A glutamate projects from a loop on the P-loop-containing protein BrxF, part of the BREX-3 system of Bacillota. It lies among other acidic residues, beside a helix that exposes leucines and methionines, and this mixed surface was the site for a 63-residue minibinder.

Target sequence, possibly a single domain: MGLTDEITNALMIFSHKFYQLLLIAGDDSHKKSLLLKQIAESGNYAYVNLNLALSERLMMIPSHEHSLFVNQCIDEIINGISAETVIFDHIEILFEKPLNTDPMVLLKNISRHRKLISDWPGIIKDDILIYAKPGHREYVKYPVEVDYTIIDIDQNYKASF

Starting binder: MMTDEEAEKFFENNPDAFRPLYRFISGEYTTLEGVEKGYLTEEEAEAILAYFAMKVREKLKKQ

Co-folded model of the target and the binder:
Amino acid sequence: MGLTDEITNALMIFSHKFYQLLLIAGDDSHKKSLLLKQIAESGNYAYVNLNLALSERLMMIPSHEHSLFVNQCIDEIINGISAETVIFDHIEILFEKPLNTDPMVLLKNISRHRKLISDWPGIIKDDILIYAKPGHREYVKYPVEVDYTIIDIDQNYKASF
Amino acid sequence: MMTDEEAEKFFENNPDAFRPLYRFISGEYTTLEGVEKGYLTEEEAEAILAYFAMKVREKLKKQ
Repeated sequence: MGLTDEITNALMIFSHKFYQLLLIAGDDSHKKSLLLKQIAESGNYAYVNLNLALSERLMMIPSHEHSLFVNQCIDEIINGISAETVIFDHIEILFEKPLNTDPMVLLKNISRHRKLISDWPGIIKDDILIYAKPGHREYVKYPVEVDYTIIDIDQNYKASF
Repeated sequence: MMTDEEAEKFFENNPDAFRPLYRFISGEYTTLEGVEKGYLTEEEAEAILAYFAMKVREKLKKQ
């Protein structure tokens, strides 16, 4: 099955899982952004650059309180969107230590109540989602779970529908 | 001085600039300090200030 067919299938079924979450993983960030923008143009989607949208809200909050308000800021972003499905691109801000948040938990919690397609700013290796490289302070790993959908643009992971 | 439109396009074309943007927002440095210490280019510093000013104006306009 080619990448285009995997994406088409994922778009048709991801909202039927416990987490209505579709993650797009892979090493080429530009390719992922182009894909996400193409998806956004094809239907009832809202494209969000999360790095910018969250930063603009946090700039009005004292820095020592950012961790207390990150979830509220995310809720404001989501609640301001009328489209059926939200697309997050550029989510690296979620990994910033001062926010003191678990990016996977945050994405999963949103996706229980809202259809969410999100860039994963990293790769899949051995059924593990990876962000950053070993030794970096932001390095994290999350075992892949069956309760959400993943497409790997590098096709090193067989999508589970 | 960068216009609102130029600041938006800067961040659209430079997605990694979110890191200096957030670190400025979180108070790690002023834009002057960032440029002096090499954490920011002058263009990044200009874009950050223009983007921040634009968002403050938008918030005040909605009040």

Nothing here was measured: the complexes were modelled, and every binding outcome is a prediction drawn from them.

At the start, the binder's second helix reached the loop glutamate, target Glu96, through Arg19, Tyr22 and Arg23. Its fourth helix lay along target Glu56, Met59 and Met60. Each variant was built on, and compared with, the best design up to that point, called the working design.

## Variant 1: K59Y

K59Y, in the binder's fourth helix, brought a predicted gain. Lys59 had rested against target Met60, and tyrosine kept that partner, probably offering the methionine a broader surface than a flexible lysine could. Binder Lys55 also picked up a contact with target Met59, while binder Asp16 came near the like-charged target Glu92. Tyr59 joined the working design.

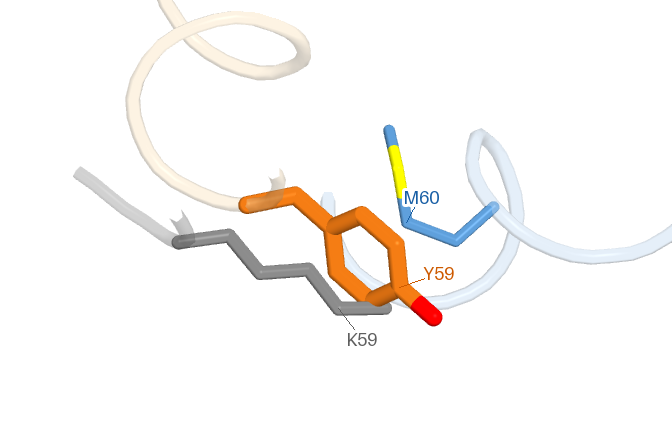
K59Y beside target Met60, with the old side chain in gray, the new one in orange and target residues in blue. Each close-up shows one of several predicted models, with close polar atoms joined by dashes; the text follows the consensus of the predictions, so the two can differ.

## Variant 2: F18Q + S26I

With F18Q + S26I, both in the second helix, computed binding went up. Phe18 had leaned on target Asn51, Glu92 and Ile93, whereas Gln18 hydrogen-bonded to Asn51 and lay against it and Leu52. Ser26 had only grazed target Ser63 and His66, and the larger isoleucine settled against Ser63.

Elsewhere, binder Arg19 drew in against target Glu92 and Glu96, and the Asp16 charge mismatch disappeared. The binder also gave up Tyr22's contact with target Pro98 and Glu28's salt bridge to target Arg137. Both replacements were kept, though neither can be credited alone.

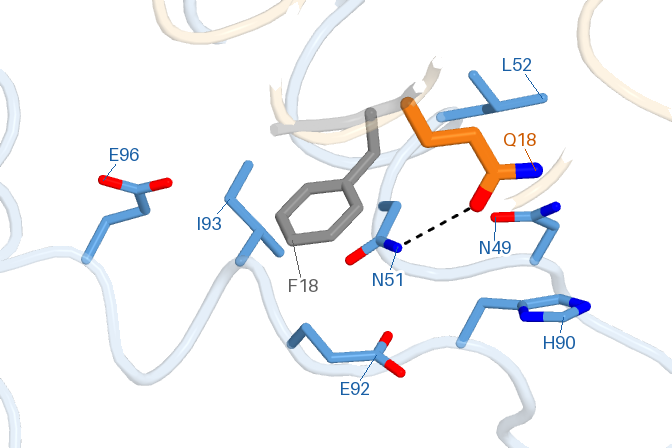
F18Q among target Asn51, Leu52, Glu92 and Ile93.

## Variant 3: R23N

R23N caused a large predicted loss. From the second helix, Arg23 had formed salt bridges with target Glu96 and Glu138, despite the positive Arg137 nearby. Asparagine, short and neutral, hardly reached Glu96, and binder Arg19 lost its snug fit against that residue too. A new hydrogen bond from binder Gln18 to target Asn49 apparently could not make up for the missing charge pairs. Arg23 stayed.

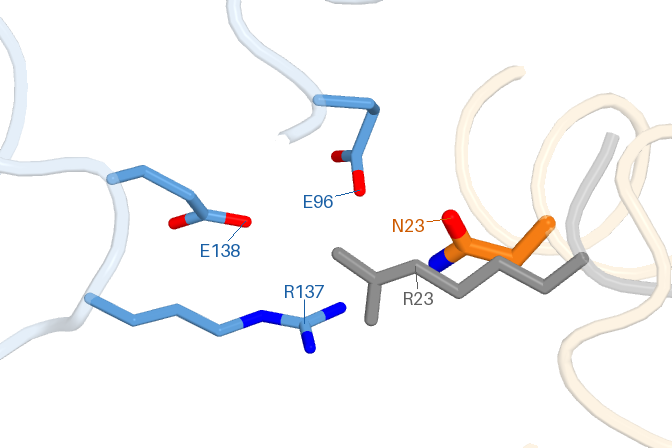
R23N near target Glu96, Arg137 and Glu138.

## Variant 4: I25D

The modelled interface deteriorated sharply with I25D. Ile25, on the second helix, had nestled against target Ser55 and Met59, but with aspartate the binder could not be placed reliably. A carboxylate is costly to strip of water, and this largely nonpolar patch likely offered little in return. The replacement was dropped.

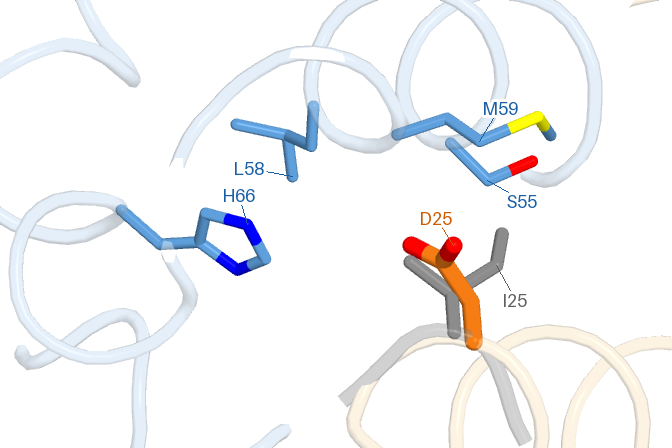
I25D facing target Ser55, Leu58, Met59 and His66.

## Variant 5: R23Y

R23Y sent computed binding far down, and left no trustworthy model of the complex. Tyrosine has more reach than asparagine, but it is also neutral and cannot reproduce the salt bridges to target Glu96 and Glu138. Together, the two replacements suggest that positive charge mattered here. The working design kept its arginine.

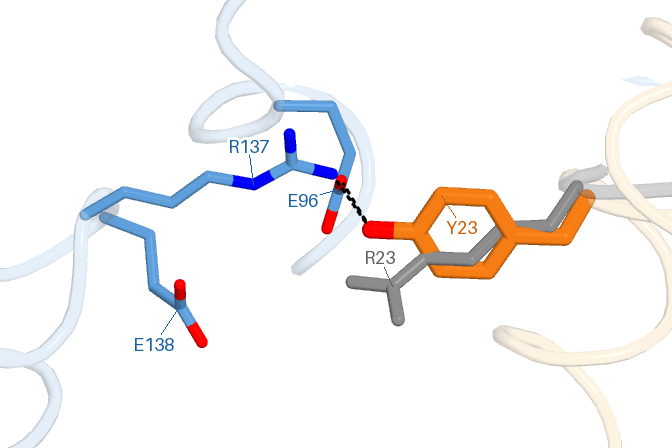
R23Y with target Glu96, Arg137 and Glu138.

## Variant 6: F11P + L21K

Pairing F11P with L21K produced a large predicted loss. Phe11, in the first helix, had covered target Leu52, which Leu21 in the second helix only brushed. The variant's position on the target was uncertain. Proline can disrupt a helix, and lysine put a charge near a hydrophobic residue, so either or both could have been responsible. Neither was retained.

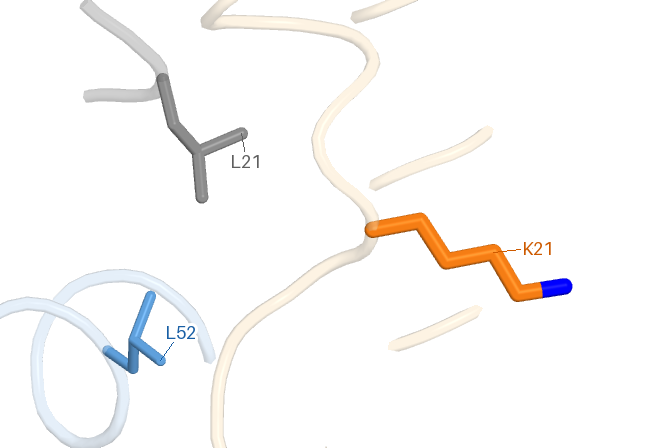
L21K near target Leu52, with the variant laid onto the earlier design's pose.

## Variant 7: R19G

Computed binding fell steeply with R19G. Arg19 had stretched from the second helix along target Glu92 and Glu96, forming salt bridges with Glu96 and Glu138 and a hydrogen bond to Tyr131. Glycine has no side chain for any of this, and no dependable binding arrangement emerged. It also tends to loosen helices, so the damage may have gone beyond lost contacts. Arg19 remained.

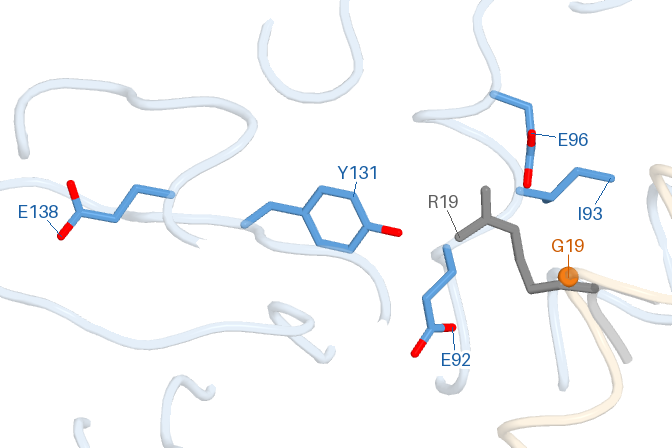
R19G opposite target Glu92, Glu96, Tyr131 and Glu138.

## Variant 8: F52Y

F52Y, in the fourth helix, gave a large predicted gain. Both rings lay against target Met59, a pairing that suits methionine's polarizable sulfur. The added hydroxyl may have made the ring's edge more comfortable in water, but no new contact appeared to explain so big an effect. Tyr52 was carried forward.

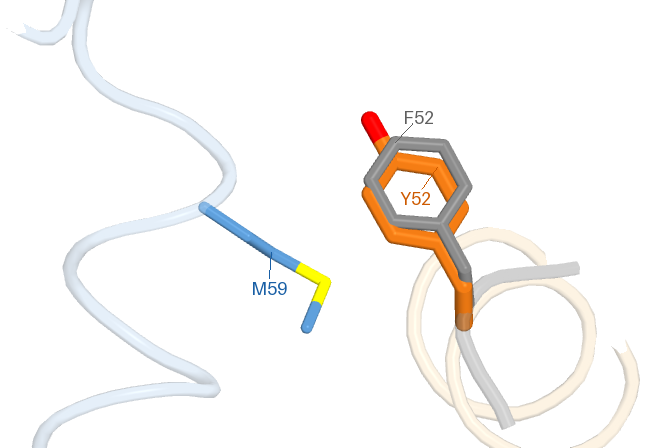
F52Y against target Met59.

## Variant 9: Y22W

With Y22W, computed binding went down. Tyr22, in the second helix, had touched target Leu58, His66, Ile93 and Glu96 and hydrogen-bonded to His66. Tryptophan kept Ile93 and Glu96 but traded the others for Asn51 and Glu92, with its hydrogen bond going to Glu96. Binder Glu28 also ended up near that like-charged residue. The bulkier ring may have fitted the space less well, and tyrosine was kept.

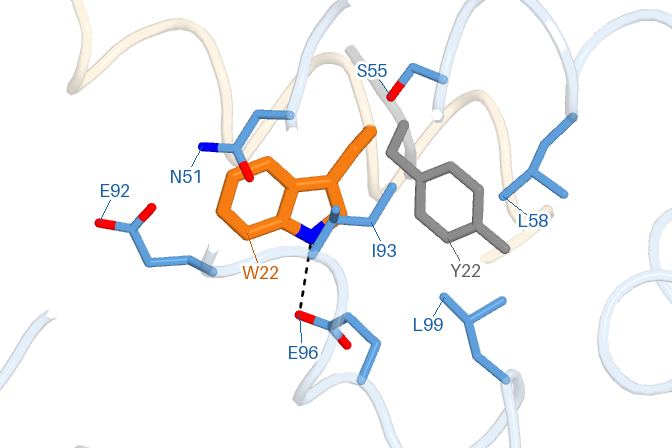
Y22W amid target Asn51, Leu58, Glu92, Ile93 and Glu96.

## Variant 10: Y22R

Y22R made the modelled interface deteriorate badly. Arginine lay against target Glu92, Ile93 and Glu96 and formed a salt bridge with Glu96, but tyrosine's contacts with Leu58 and His66 were gone. Binder Arg19 also lost its hydrogen bond to target Tyr131. With Arg19 and Arg23 already serving Glu96, another charge was probably worth less than a well-fitted ring. Tyr22 again stayed.

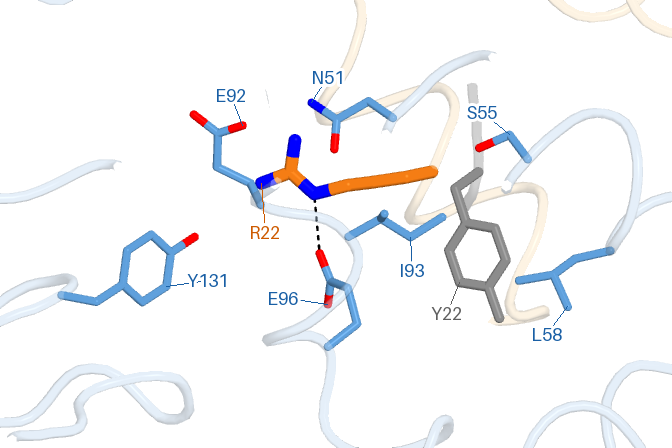
Y22R amid target Leu58, Glu92, Ile93, Glu96 and Tyr131.

## Variant 11: A7L

A predicted gain followed A7L, in the first helix. Neither alanine nor leucine made lasting contact with the target, so the interface contacts do not explain it. Leucine may have helped the binder's own helices fit together. It became part of the working design.

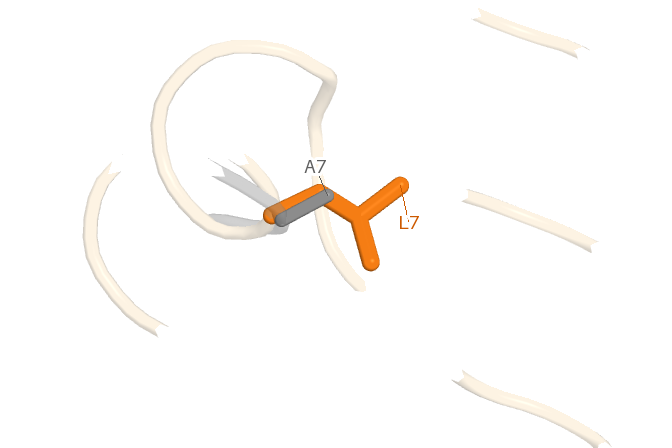
A7L, with no target residue close enough to be drawn.

## Variant 12: F11N

F11N led to a large predicted loss, with the binder's placement left in doubt. The small, polar asparagine presumably could not cover target Leu52 as phenylalanine had. The earlier proline variant also lacked that ring, but this single replacement showed that changing position 11 was enough on its own. Phe11 was retained.

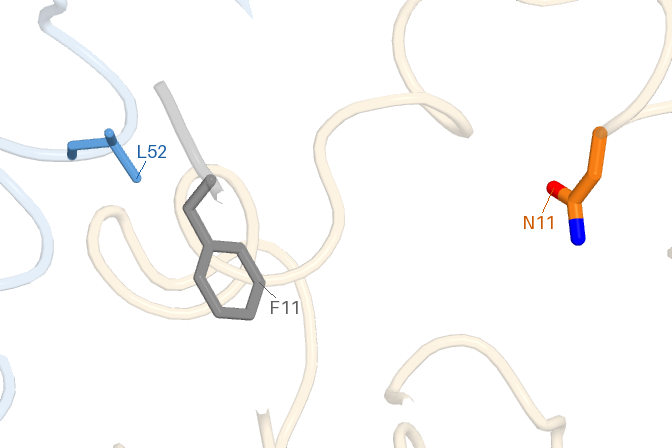
F11N near target Leu52, with the variant laid onto the earlier design's pose.

## Variant 13: K62R

K62R left computed binding essentially unchanged. Lys62, near the end of the fourth helix, had no consistent partner on the target, and arginine only skimmed Glu56. Exchanging one positive side chain for another at the rim seemed to matter little, and lysine stayed.

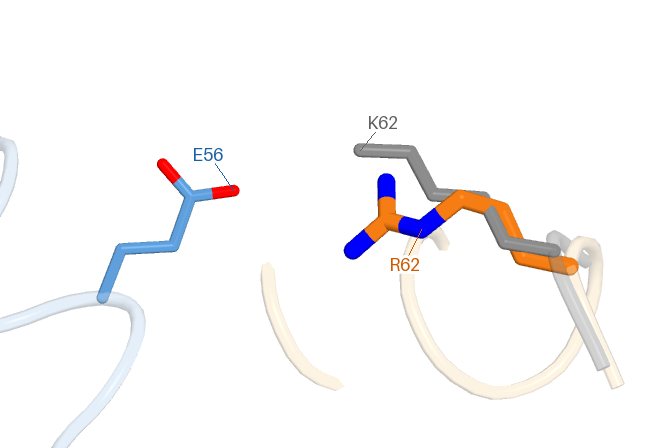
K62R near target Glu56.

## Variant 14: I26S + K55L

Under I26S + K55L, the modelled interface deteriorated severely, and the complex had no convincing arrangement. Ile26 had by now come to rest on target His66 and Glu96, and returning to serine removed that bulk. In the fourth helix, Lys55 had lain along target Glu56 and Met59 and formed a salt bridge with Glu56, which leucine cannot do. The blame cannot be divided between the replacements, and both were discarded.

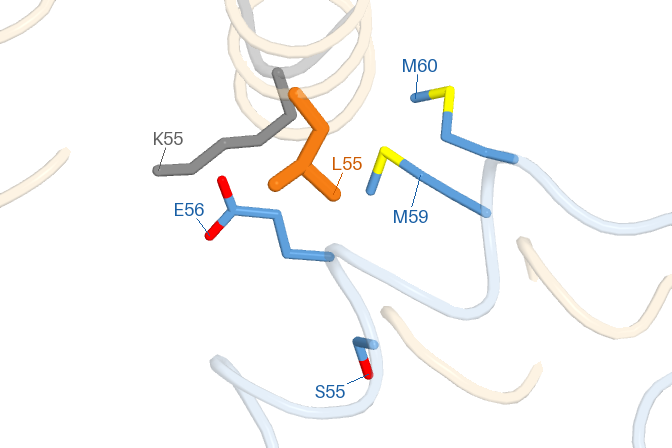
K55L near target Ser55, Glu56, Met59 and Met60, with the variant laid onto the earlier design's pose.

## Variant 15: Y51I

Y51I drove computed binding down a long way and left the docking unresolved. Tyr51, in the fourth helix, had made only glancing contact with target Leu52, too little to account for the result. Its ring may have supported the binder's fold in a way that the shorter, branched isoleucine could not. Tyrosine remained.

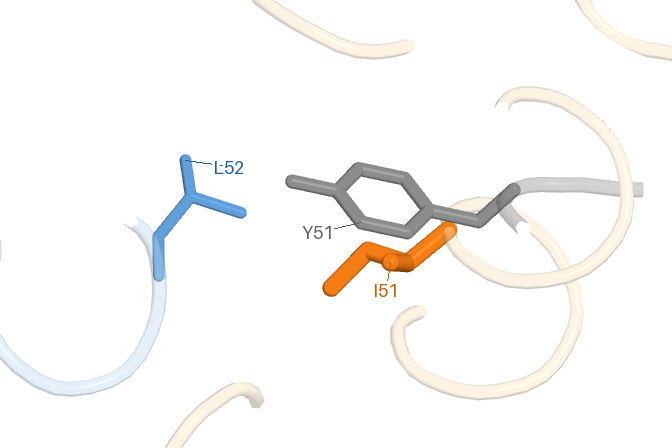
Y51I near target Leu52.

## Variant 16: I25K

The result of I25K was a large predicted loss. Ile25 had been tucked against target Ser55, Leu58 and Met59, and with lysine the binder found no reliable seat. Since aspartate had fared similarly, this patch appears to disfavor charge of either sign. Isoleucine was kept.

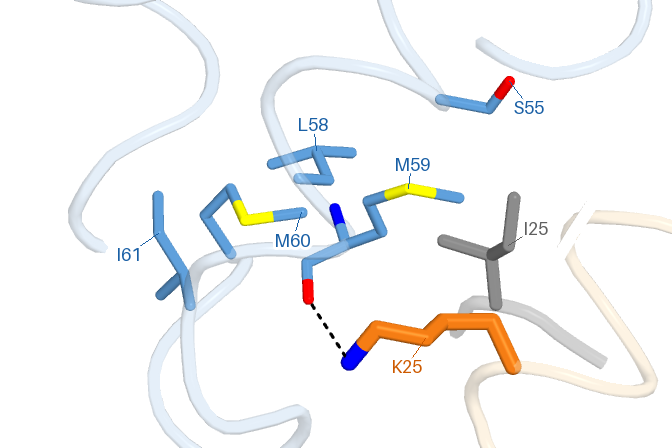
I25K facing target Ser55, Leu58, Met59 and Met60.

## The final design

The best design was variant 11, carrying A7L + F18Q + S26I + F52Y + K59Y. Its computed binding was far better than the starting binder's, and its interface was predicted with confidence.

Final binder: MMTDEELEKFFENNPDAQRPLYRFIIGEYTTLEGVEKGYLTEEEAEAILAYYAMKVREYLKKQ

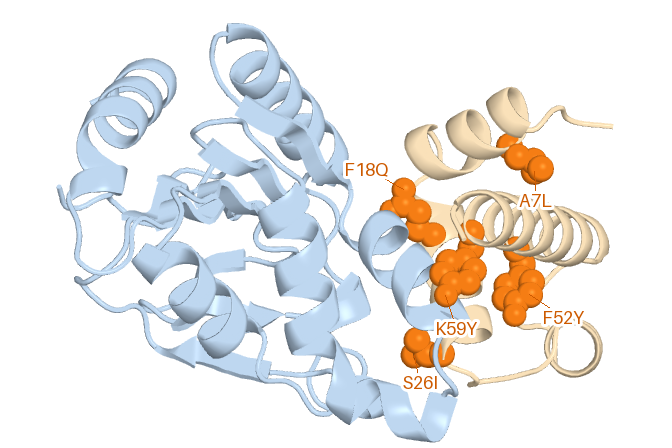
The whole final complex, with the target in pale blue, the binder in pale orange and side chains that differ from the start as orange spheres.

## What BrxF wants from a binder

Along the target's helix, the predictions favored hydrophobic and aromatic cover: binder Phe11 over Leu52, Ile25 against Leu58 and Met59, and tyrosines at binder positions 52 and 59 against Met59 and Met60, respectively. At the acidic loops, they favored Arg23 pairing with target Glu96 and Glu138. Binder Arg19 was preferred to glycine, although its contacts did not persist in the final model. Position 22 did best with tyrosine, which finally sat against target Asn51, Glu92, Ile93 and Glu96, so its earlier bond to His66 may not be essential.

Binder Gln18 and Ile26 were favored as a pair, and Lys55, with its salt bridge to target Glu56, was never tested alone. Leu7 and Tyr51 were preferred despite little or no target contact. The predictions argued against charge at binder position 25, neutral side chains at 23, glycine at 19, tryptophan or arginine at 22, and removing the aromatic rings at 11 and 51.